# Fitting a minibinder to the sheet of a Nudix protein

A protein surface built from strands poses a mixed chemical problem: its nonpolar side chains offer packing, while its exposed backbone groups need hydrogen-bond partners once water is displaced. Here an 80-residue minibinder faced such a site on a Nudix hydrolase domain-containing protein from Lacticaseibacillus.

Target sequence: MLVLQFYHGRLIWVHNVKRKWELTGGKLEPGETVIQAAVRESYEESGAIVEPSAISSLGYYVLPTGHVTAVVQAEVLCLEAIPATSETDDRRLLFAPLPDAEQSFHDHIYRQIFQHIGWPHE

Starting binder: MSRKFTEEELREAFASGKPTEEQLAEFIEILREGDLDLAQRINEDASEEARKAIYRELAKRLGLDPDSEAAIAELFDDNQ

In silico complex, binder last:
């Protein structure tokens, strides 16, 4: 799943220790729901506390490889330090996307999501 | 009414090879209904052949080129 975490109108980007800047996401653990995974990954990757009730589905996408990814949006309750065990070592809160060259992935999925939801907007 | 196939039947069919057309249609209906947990579980275990079948069927239904390298985006359902 992929989670768009908003805190006071800013989107949270995370820096992966092996890549660059990306949005929070990950695989579901056995028996875990998409909402449960979004809550867990939000804390583990970005230090963001998110209540399940503040998560809504945005949809899904399917890559030409056939991979299906659920996309959710979350309103962040508060921010804590990123866990020391995280695969993520930094975060940024932005009103607009990072330049493409700074991003981990270049398949234009994030751009399509932003266009669909009309972000950034007033 | 309930779906025609159980989760176990779908996971097995998608993992073992090509699902039937009826099974593929049911998977697409699971996605359309927004049961993302079930869809992710089925797709996670799916064979490469079954995954490609999912992509091709979605591309066809959305009017996109099924052979394109572009990502398929059924990204948002404002009321799903």
């Amino acid at each position: 799943m992929l989670v768009l975490q908003f805190y006071h109108g800013r989107l949270i980007w995370v820096h992966n220790v092996k890549r660059k800047w990306e949005l929070t996401g990950g695989k579901l653990e056995p028996g875990e729901t998409v909402i449960q995974a979004a809550v867990r990954e939000s804390y583990e990757e970005s230090g963001a506390i998110v209540e399940p009730s503040a998560i809504s589905s945005l949809g899904y996408y399917v890559l030409p490889t056939g991979h299906v990814t659920a996309v959710v949006q979350a309103e962040v309750l508060c921010l804590e330090a990123i866990p020391a065990t995280s695969e993520t070592d930094d975060r940024r809160l932005l009103f607009a996307p990072l330049p493409d060259a700074e991003q981990s992935f270049h398949d234009h999925i994030y751009r399509q999501i932003f266009q669909h939801i009309g972000w950034p907007h007033e | 009414m309930s779906r025609k196939f159980t989760e176990e039947e779908l996971r097995e069919a998608f993992a073992s090879g090509k699902p039937t057309e009826e099974q593929l249609a049911e998977f697409i209906e699971i996605l359309r209904e927004g049961d993302l947990d079930l869809a992710q579980r089925i797709n996670e275990d799916a064979s490469e052949e079954a995954r490609k079948a999912i992509y091709r069927e979605l591309a066809k239904r959305l009017g996109l080129d099924p052979d394109s390298e572009a990502a398929i985006a059924e990204l948002f359902d404002d009321n799903q």

All structures and outcomes were computational predictions, untested by experiment. Each trial made substitutions in the best binder so far, the incumbent, and was compared with it.

## Helix 4 and the binder's strand

Trial 1 made I54D in helix 4, where Ile54 only grazed target Val68. The substitution was predicted to weaken binding greatly. No reliable pose emerged, perhaps because a charge disrupted the binder's own packing.

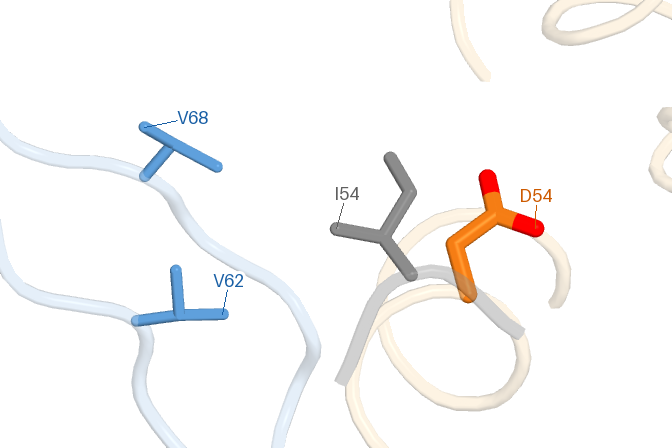
I54D overlaid on the earlier pose near target Val62 and Val68, with the old side chain gray, the new one orange and target residues blue. In every panel, a dashed line is a polar contact in that particular model; the text follows the consensus of the predictions, so the two can differ.

In trial 2, Y55R replaced a ring lying against target Val62, Leu63 and Pro64. Predicted binding fell sharply, and the binder found no dependable placement. A flexible, charged side chain probably suited this nonpolar patch poorly.

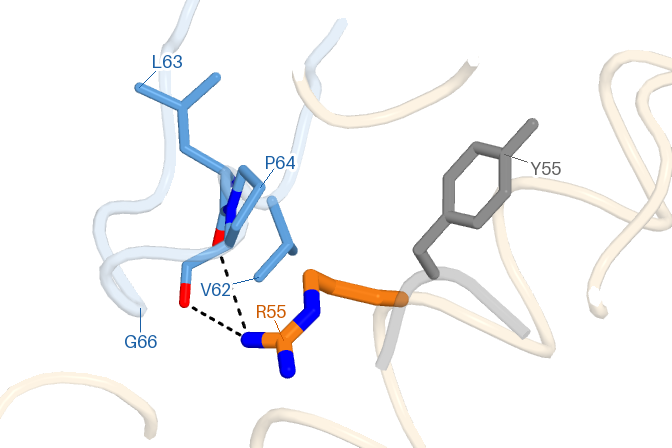
Y55R near target Val62, Leu63 and Pro64.

Trial 3 shortened a strand residue touching target Ile113 with L75V. This was predicted to strengthen binding greatly, and the variant became the incumbent. Val75 met target Leu58, while binder Gln40 and Asn43 gained hydrogen bonds to the backbone of target Ala70 and Gly66, respectively. Binder Asp37 stopped packing against target Val34. The binder may have settled differently as a whole.

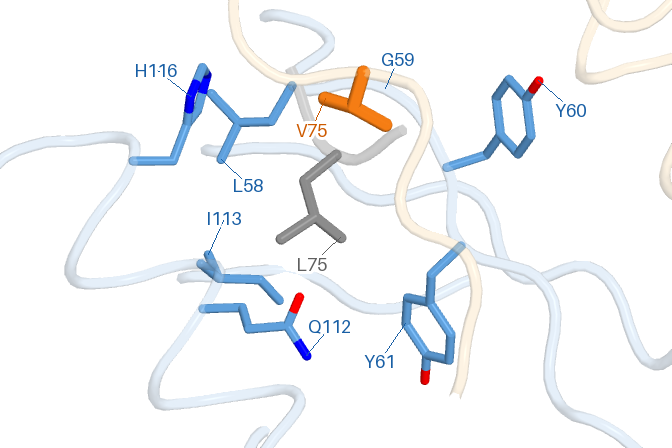
L75V among target Leu58, Ile113 and His116.

Trial 4, L58A, trimmed the helix 4 leucine resting on target Val62. Predicted binding hardly moved, so the incumbent stayed. Ala58 had no consistent target contact and binder Gln40 lost its bond to target Ala70, suggesting that neither interaction was essential.

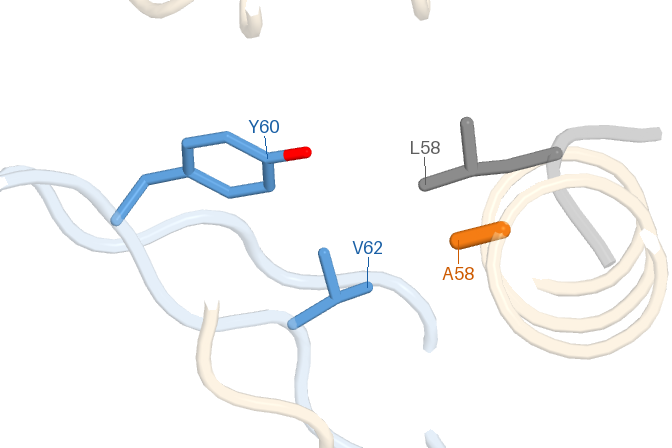
L58A near target Tyr60 and Val62.

## The helical face against the target's sheet

Trial 5 introduced L36K in helix 3, where leucine covered target Gly59, Tyr60 and Ala70. Modelled binding became much weaker. Lys36 hydrogen-bonded to target Ser57 but left Tyr60, and binder Asn43 lost its bonds to the target backbone. New contacts around target Val62 and Leu63 evidently did not compensate for putting a charge on a nonpolar surface.

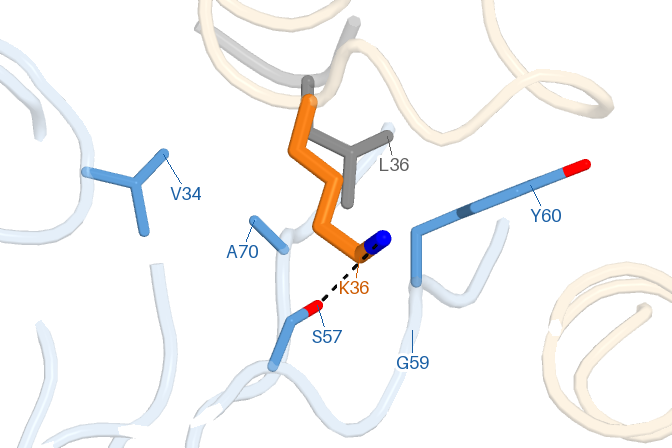
L36K beside target Ser57, Gly59, Tyr60 and Ala70.

Trial 6 made Q40V. The glutamine had touched target Leu28, Thr69 and Ala70 and hydrogen-bonded to the backbone of Val68 and Ala70. The substitution was predicted to strengthen binding and was carried forward. Val40 kept only the Leu28 contact, while binder Phe76 reached target Ser57. A compact nonpolar group may have cost less to bury than an amide, even a hydrogen-bonded one.

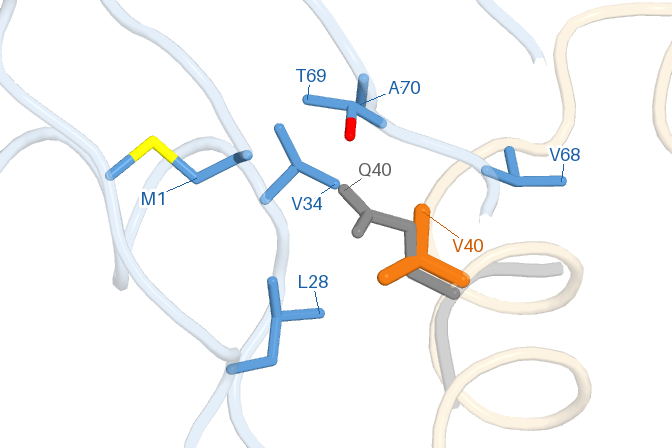
Q40V near target Leu28, Val68, Thr69 and Ala70.

In trial 7, L31K altered the helix 2 residue leaning on target Tyr60. A large loss of binding was predicted, with no credible pose. Lysine was probably a poor replacement for hydrocarbon against that ring.

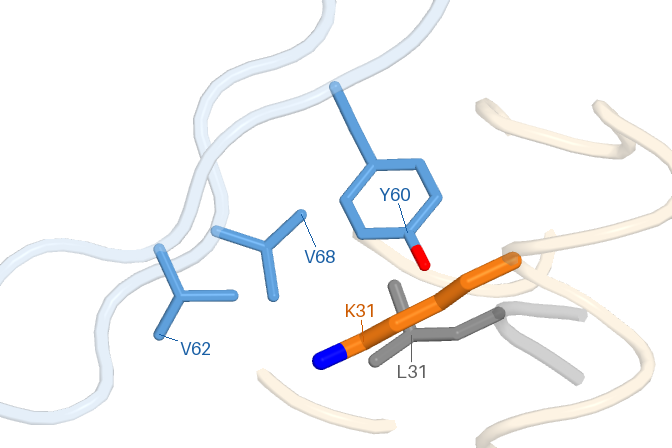
L31K near target Tyr60, Val62 and Val68.

Trial 8 tested R51F in helix 4, where arginine lay along target Gly66 and His67 and hydrogen-bonded to the histidine. It was predicted to weaken binding severely. The binder shifted, Phe51 merely brushed target Tyr60, and binder Glu74 lost its backbone pairing with that residue. A nonpolar ring seemed unable to hold the arginine's place.

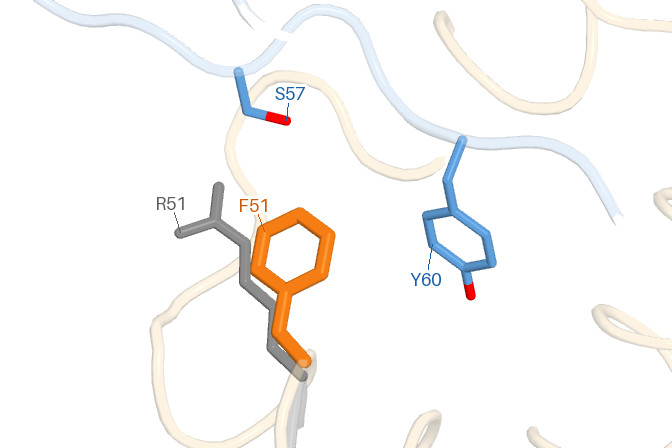
R51F near target Ser57 and Tyr60, with the old binder overlaid on the new pose.

Trial 9 combined L36E, N43D, L58N and I72V. Leu36 had contacted target Tyr60 and Ala70, and Asn43 had bonded to the backbone of target Gly66 and Val68. Binder Leu58 had touched target Val62, with which Ile72 paired backbones. Predicted binding dropped steeply, leaving no trustworthy pose. Burying acids at 36 and 43 was a plausible cause, though no substitution was isolated.

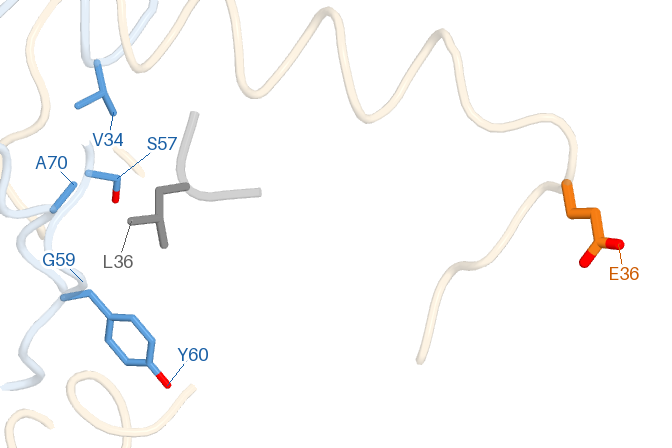
L36E overlaid on the earlier pose near target Gly59, Tyr60 and Ala70.

Trial 10, D37M, replaced a helix 3 aspartate that touched target Thr33 and hydrogen-bonded to the backbone of Val34. The prediction was for far weaker binding, without a settled pose. Val34 lies at the start of a helix, where free backbone NH groups favor a carboxylate, and methionine probably could not fill that role.

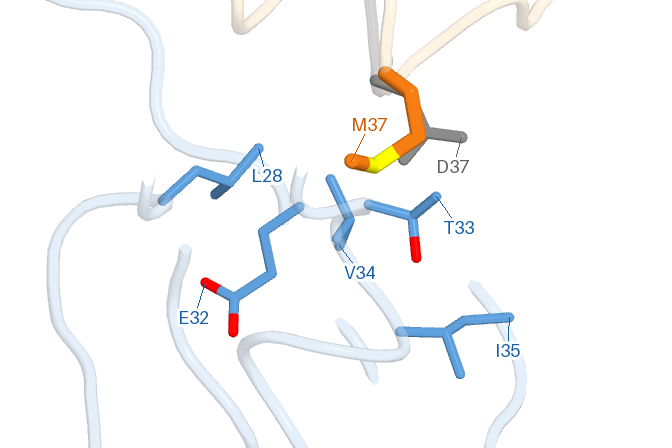
D37M overlaid on the earlier pose near target Thr33 and Val34.

Trial 11 brought together L36H, D37I, N43L and R51T. The old residues had packed against target Tyr60 and Ala70 (Leu36) or hydrogen-bonded to target Val34 (Asp37), Gly66 and Val68 (Asn43), and His67 (Arg51). The set was predicted to weaken binding greatly, and no convincing complex formed. Losing polar anchors may have explained this, but their separate effects remained unknown.

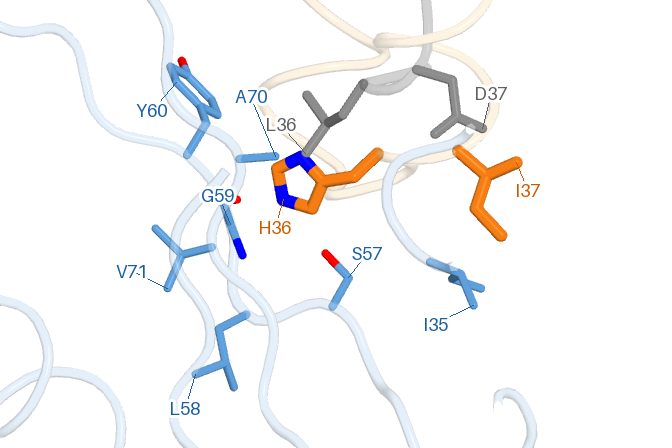
L36H and D37I near target Ile35, Gly59, Tyr60 and Ala70.

## The Pro64 loop and the two sides of the sheet

In trial 12, Y55H changed the ring over target Val62, Leu63 and Pro64. Predicted binding was about level, and tyrosine was retained. His55 still contacted Val62 and Pro64. Set beside Y55R, this suggested that a flat, largely uncharged ring mattered more than tyrosine itself.

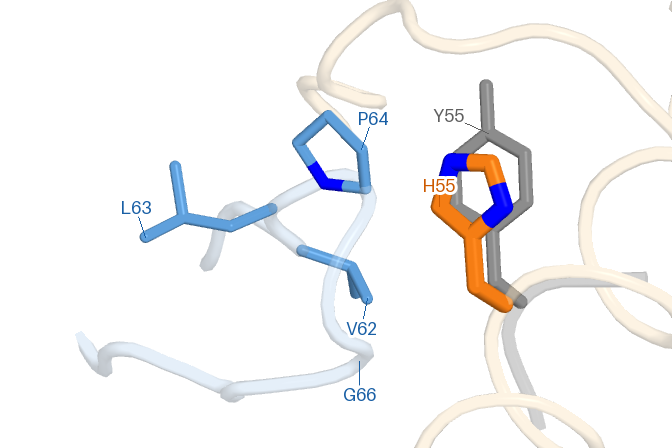
Y55H near target Val62, Leu63 and Pro64.

Trial 13 restored leucine with V75L, at a point when Val75 touched target His116. Stronger binding was predicted, making this the incumbent. Leu75 reached both Ile113 and His116 of the target. Binder Glu74 gained a hydrogen bond to target Tyr60, and the Phe76 backbone gained one to His116. The contacts did not fully explain this reversal of trial 3, but Q40V had intervened, so the preference may have depended on context.

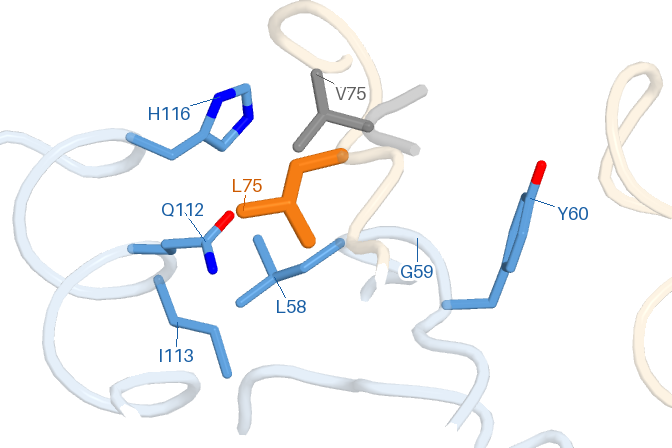
V75L near target Leu58, Ile113 and His116.

Trial 14 made R51V, again replacing the arginine at target Gly66 and His67. Computed binding weakened markedly. The pose moved, Val51 only skimmed target Tyr60, and binder Glu74 lost its newly gained hydrogen bond. Nonpolar side chains both large and small had now displaced the binder, pointing to polarity rather than size.

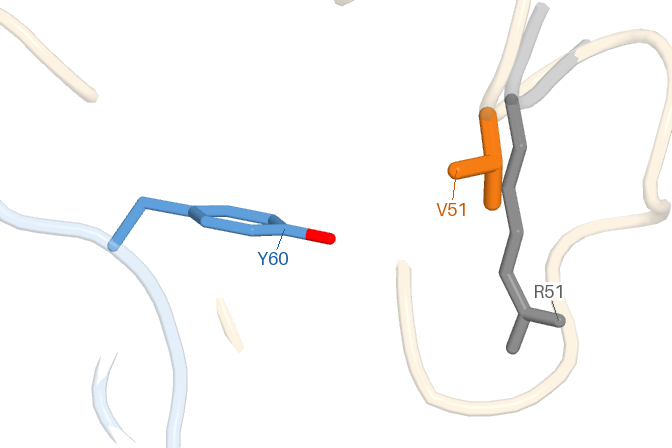
R51V near target Tyr60, with the old binder overlaid on the new pose.

Trial 15 combined L31F, R32H, L36Y and L58Q. Leu31 and Leu36 had packed around target Tyr60, Arg32 had grazed it, and binder Leu58 had met target Val62. These substitutions were predicted to weaken binding greatly and yielded no reliable arrangement. Added rings may have crowded Tyr60, although none was tested alone.

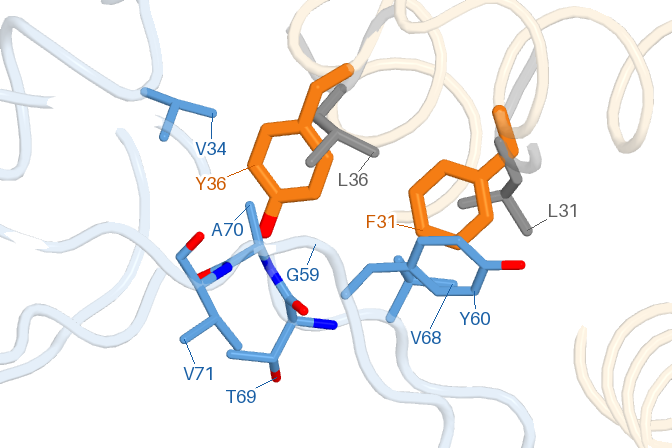
L36Y and L31F overlaid on the earlier pose near target Gly59, Tyr60, Val68 and Ala70.

## The rim of the interface

Trial 16 made R32Q, E44Q, L75F and F76A. Arg32 had brushed target Tyr60, Glu44 had bonded to the target Leu28 backbone, and Leu75 had touched target Ile113 and His116. Phe76 had covered target Leu58 through Tyr60, its backbone bonding to Leu58 and His116. The set was predicted to strengthen binding and became the incumbent.

Phe75 spread across target Leu58, Gln112, Ile113 and His116, while Ala76 preserved the backbone pairing with Leu58. Gln44 kept its bond and added packing against target Lys27 and Leu28. Gln32 stayed marginal, and binder Glu74 lost its extra bond to Tyr60. Moving the ring to 75 may have filled the space between sheet and helix better, but the credit belonged to the group.

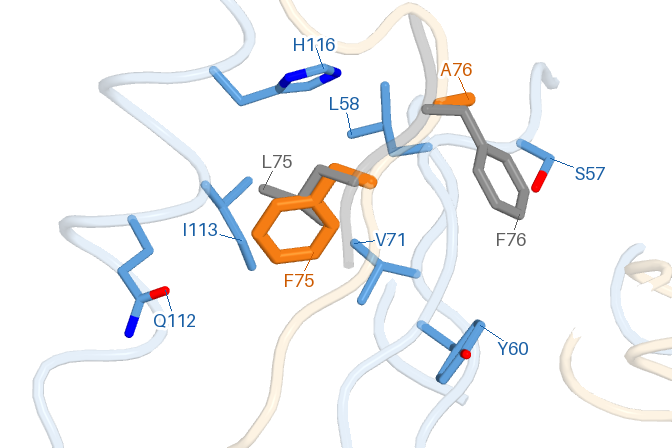
L75F and F76A near target Leu58, Gln112, Ile113 and His116.

Trial 17 combined R41K, R51E, K52M and A73G. Arg41 had bonded to the target Glu32 backbone, and Arg51 had rested on target Gly66 and His67. Lys52 had lightly touched target Pro64 and Thr65, and Ala73 target Tyr60, Tyr61 and Gln112. Predicted binding was essentially unchanged, and the set was not kept. Lys41 lost steady contact, Met52 and Gly73 remained peripheral, and Glu51 still met Gly66. In this combination, at least, position 51 needed no positive charge.

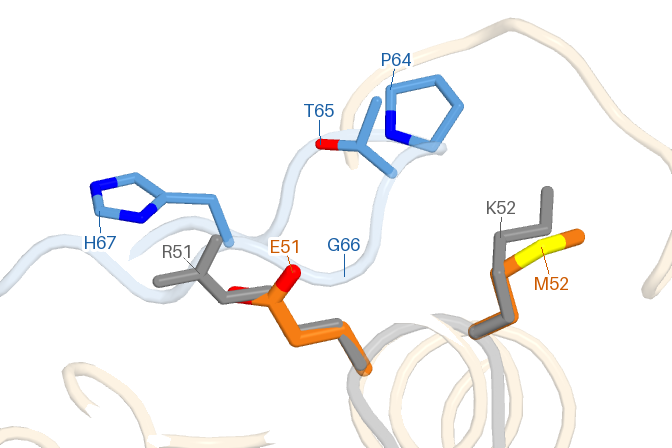
R51E and K52M near target Pro64, Thr65, Gly66 and His67.

Trial 18, S68A, changed a binder loop residue just in reach of target Pro64. No appreciable change in binding was predicted, so the incumbent stood. Ala68 was equally peripheral, although binder Phe75 gained contact with target Val71.

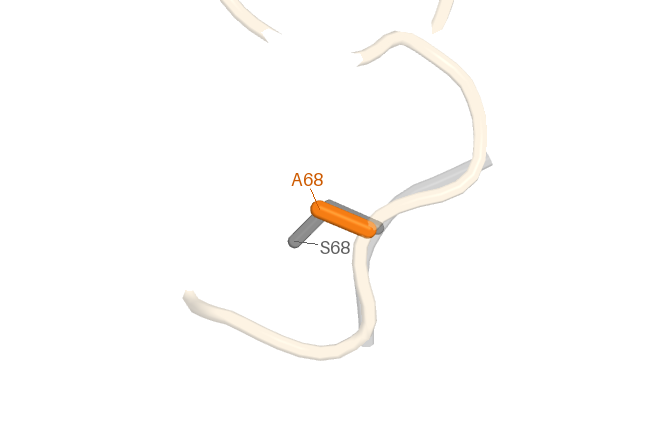
S68A, with no target residue near enough to be drawn.

## What the site asked of a binder

The best design came from trial 16 and differed from the start by R32Q, Q40V, E44Q, L75F and F76A. It had a confidently modelled interface and was predicted to bind much more strongly than the starting binder.

Final binder: MSRKFTEEELREAFASGKPTEEQLAEFIEILQEGDLDLAVRINQDASEEARKAIYRELAKRLGLDPDSEAAIAEFADDNQ

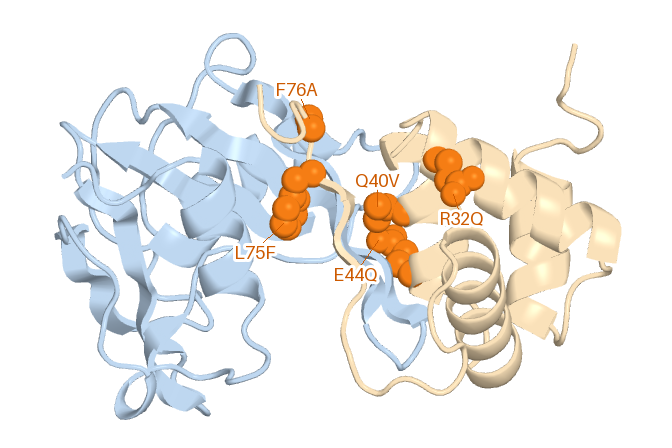
The final complex, with the target pale blue, the binder pale orange and side chains differing from the start as orange spheres.

The predictions favored a binder strand pairing through positions 72, 74 and 76 with the backbone of target Val62, Tyr60 and Leu58. A hydrophobic side chain at 75 faced the target's helix, with phenylalanine beside Ala76 in the best design. The helices supplied leucines at 31 and 36 around target Tyr60, a compact nonpolar residue at 40 against target Leu28, and a ring at 55 by target Pro64.

Around that packing, the models favored aspartate at 37 for the target Val34 backbone and a long polar side chain at 51. Binder Asn43 and Gln44 also bonded to target backbone, though neither was tested alone. Positions 58 and 68 tolerated alanine. The substitutions to avoid, by these predictions, were charges at 31, 36, 54 or 55 and nonpolar side chains at 37 or 51.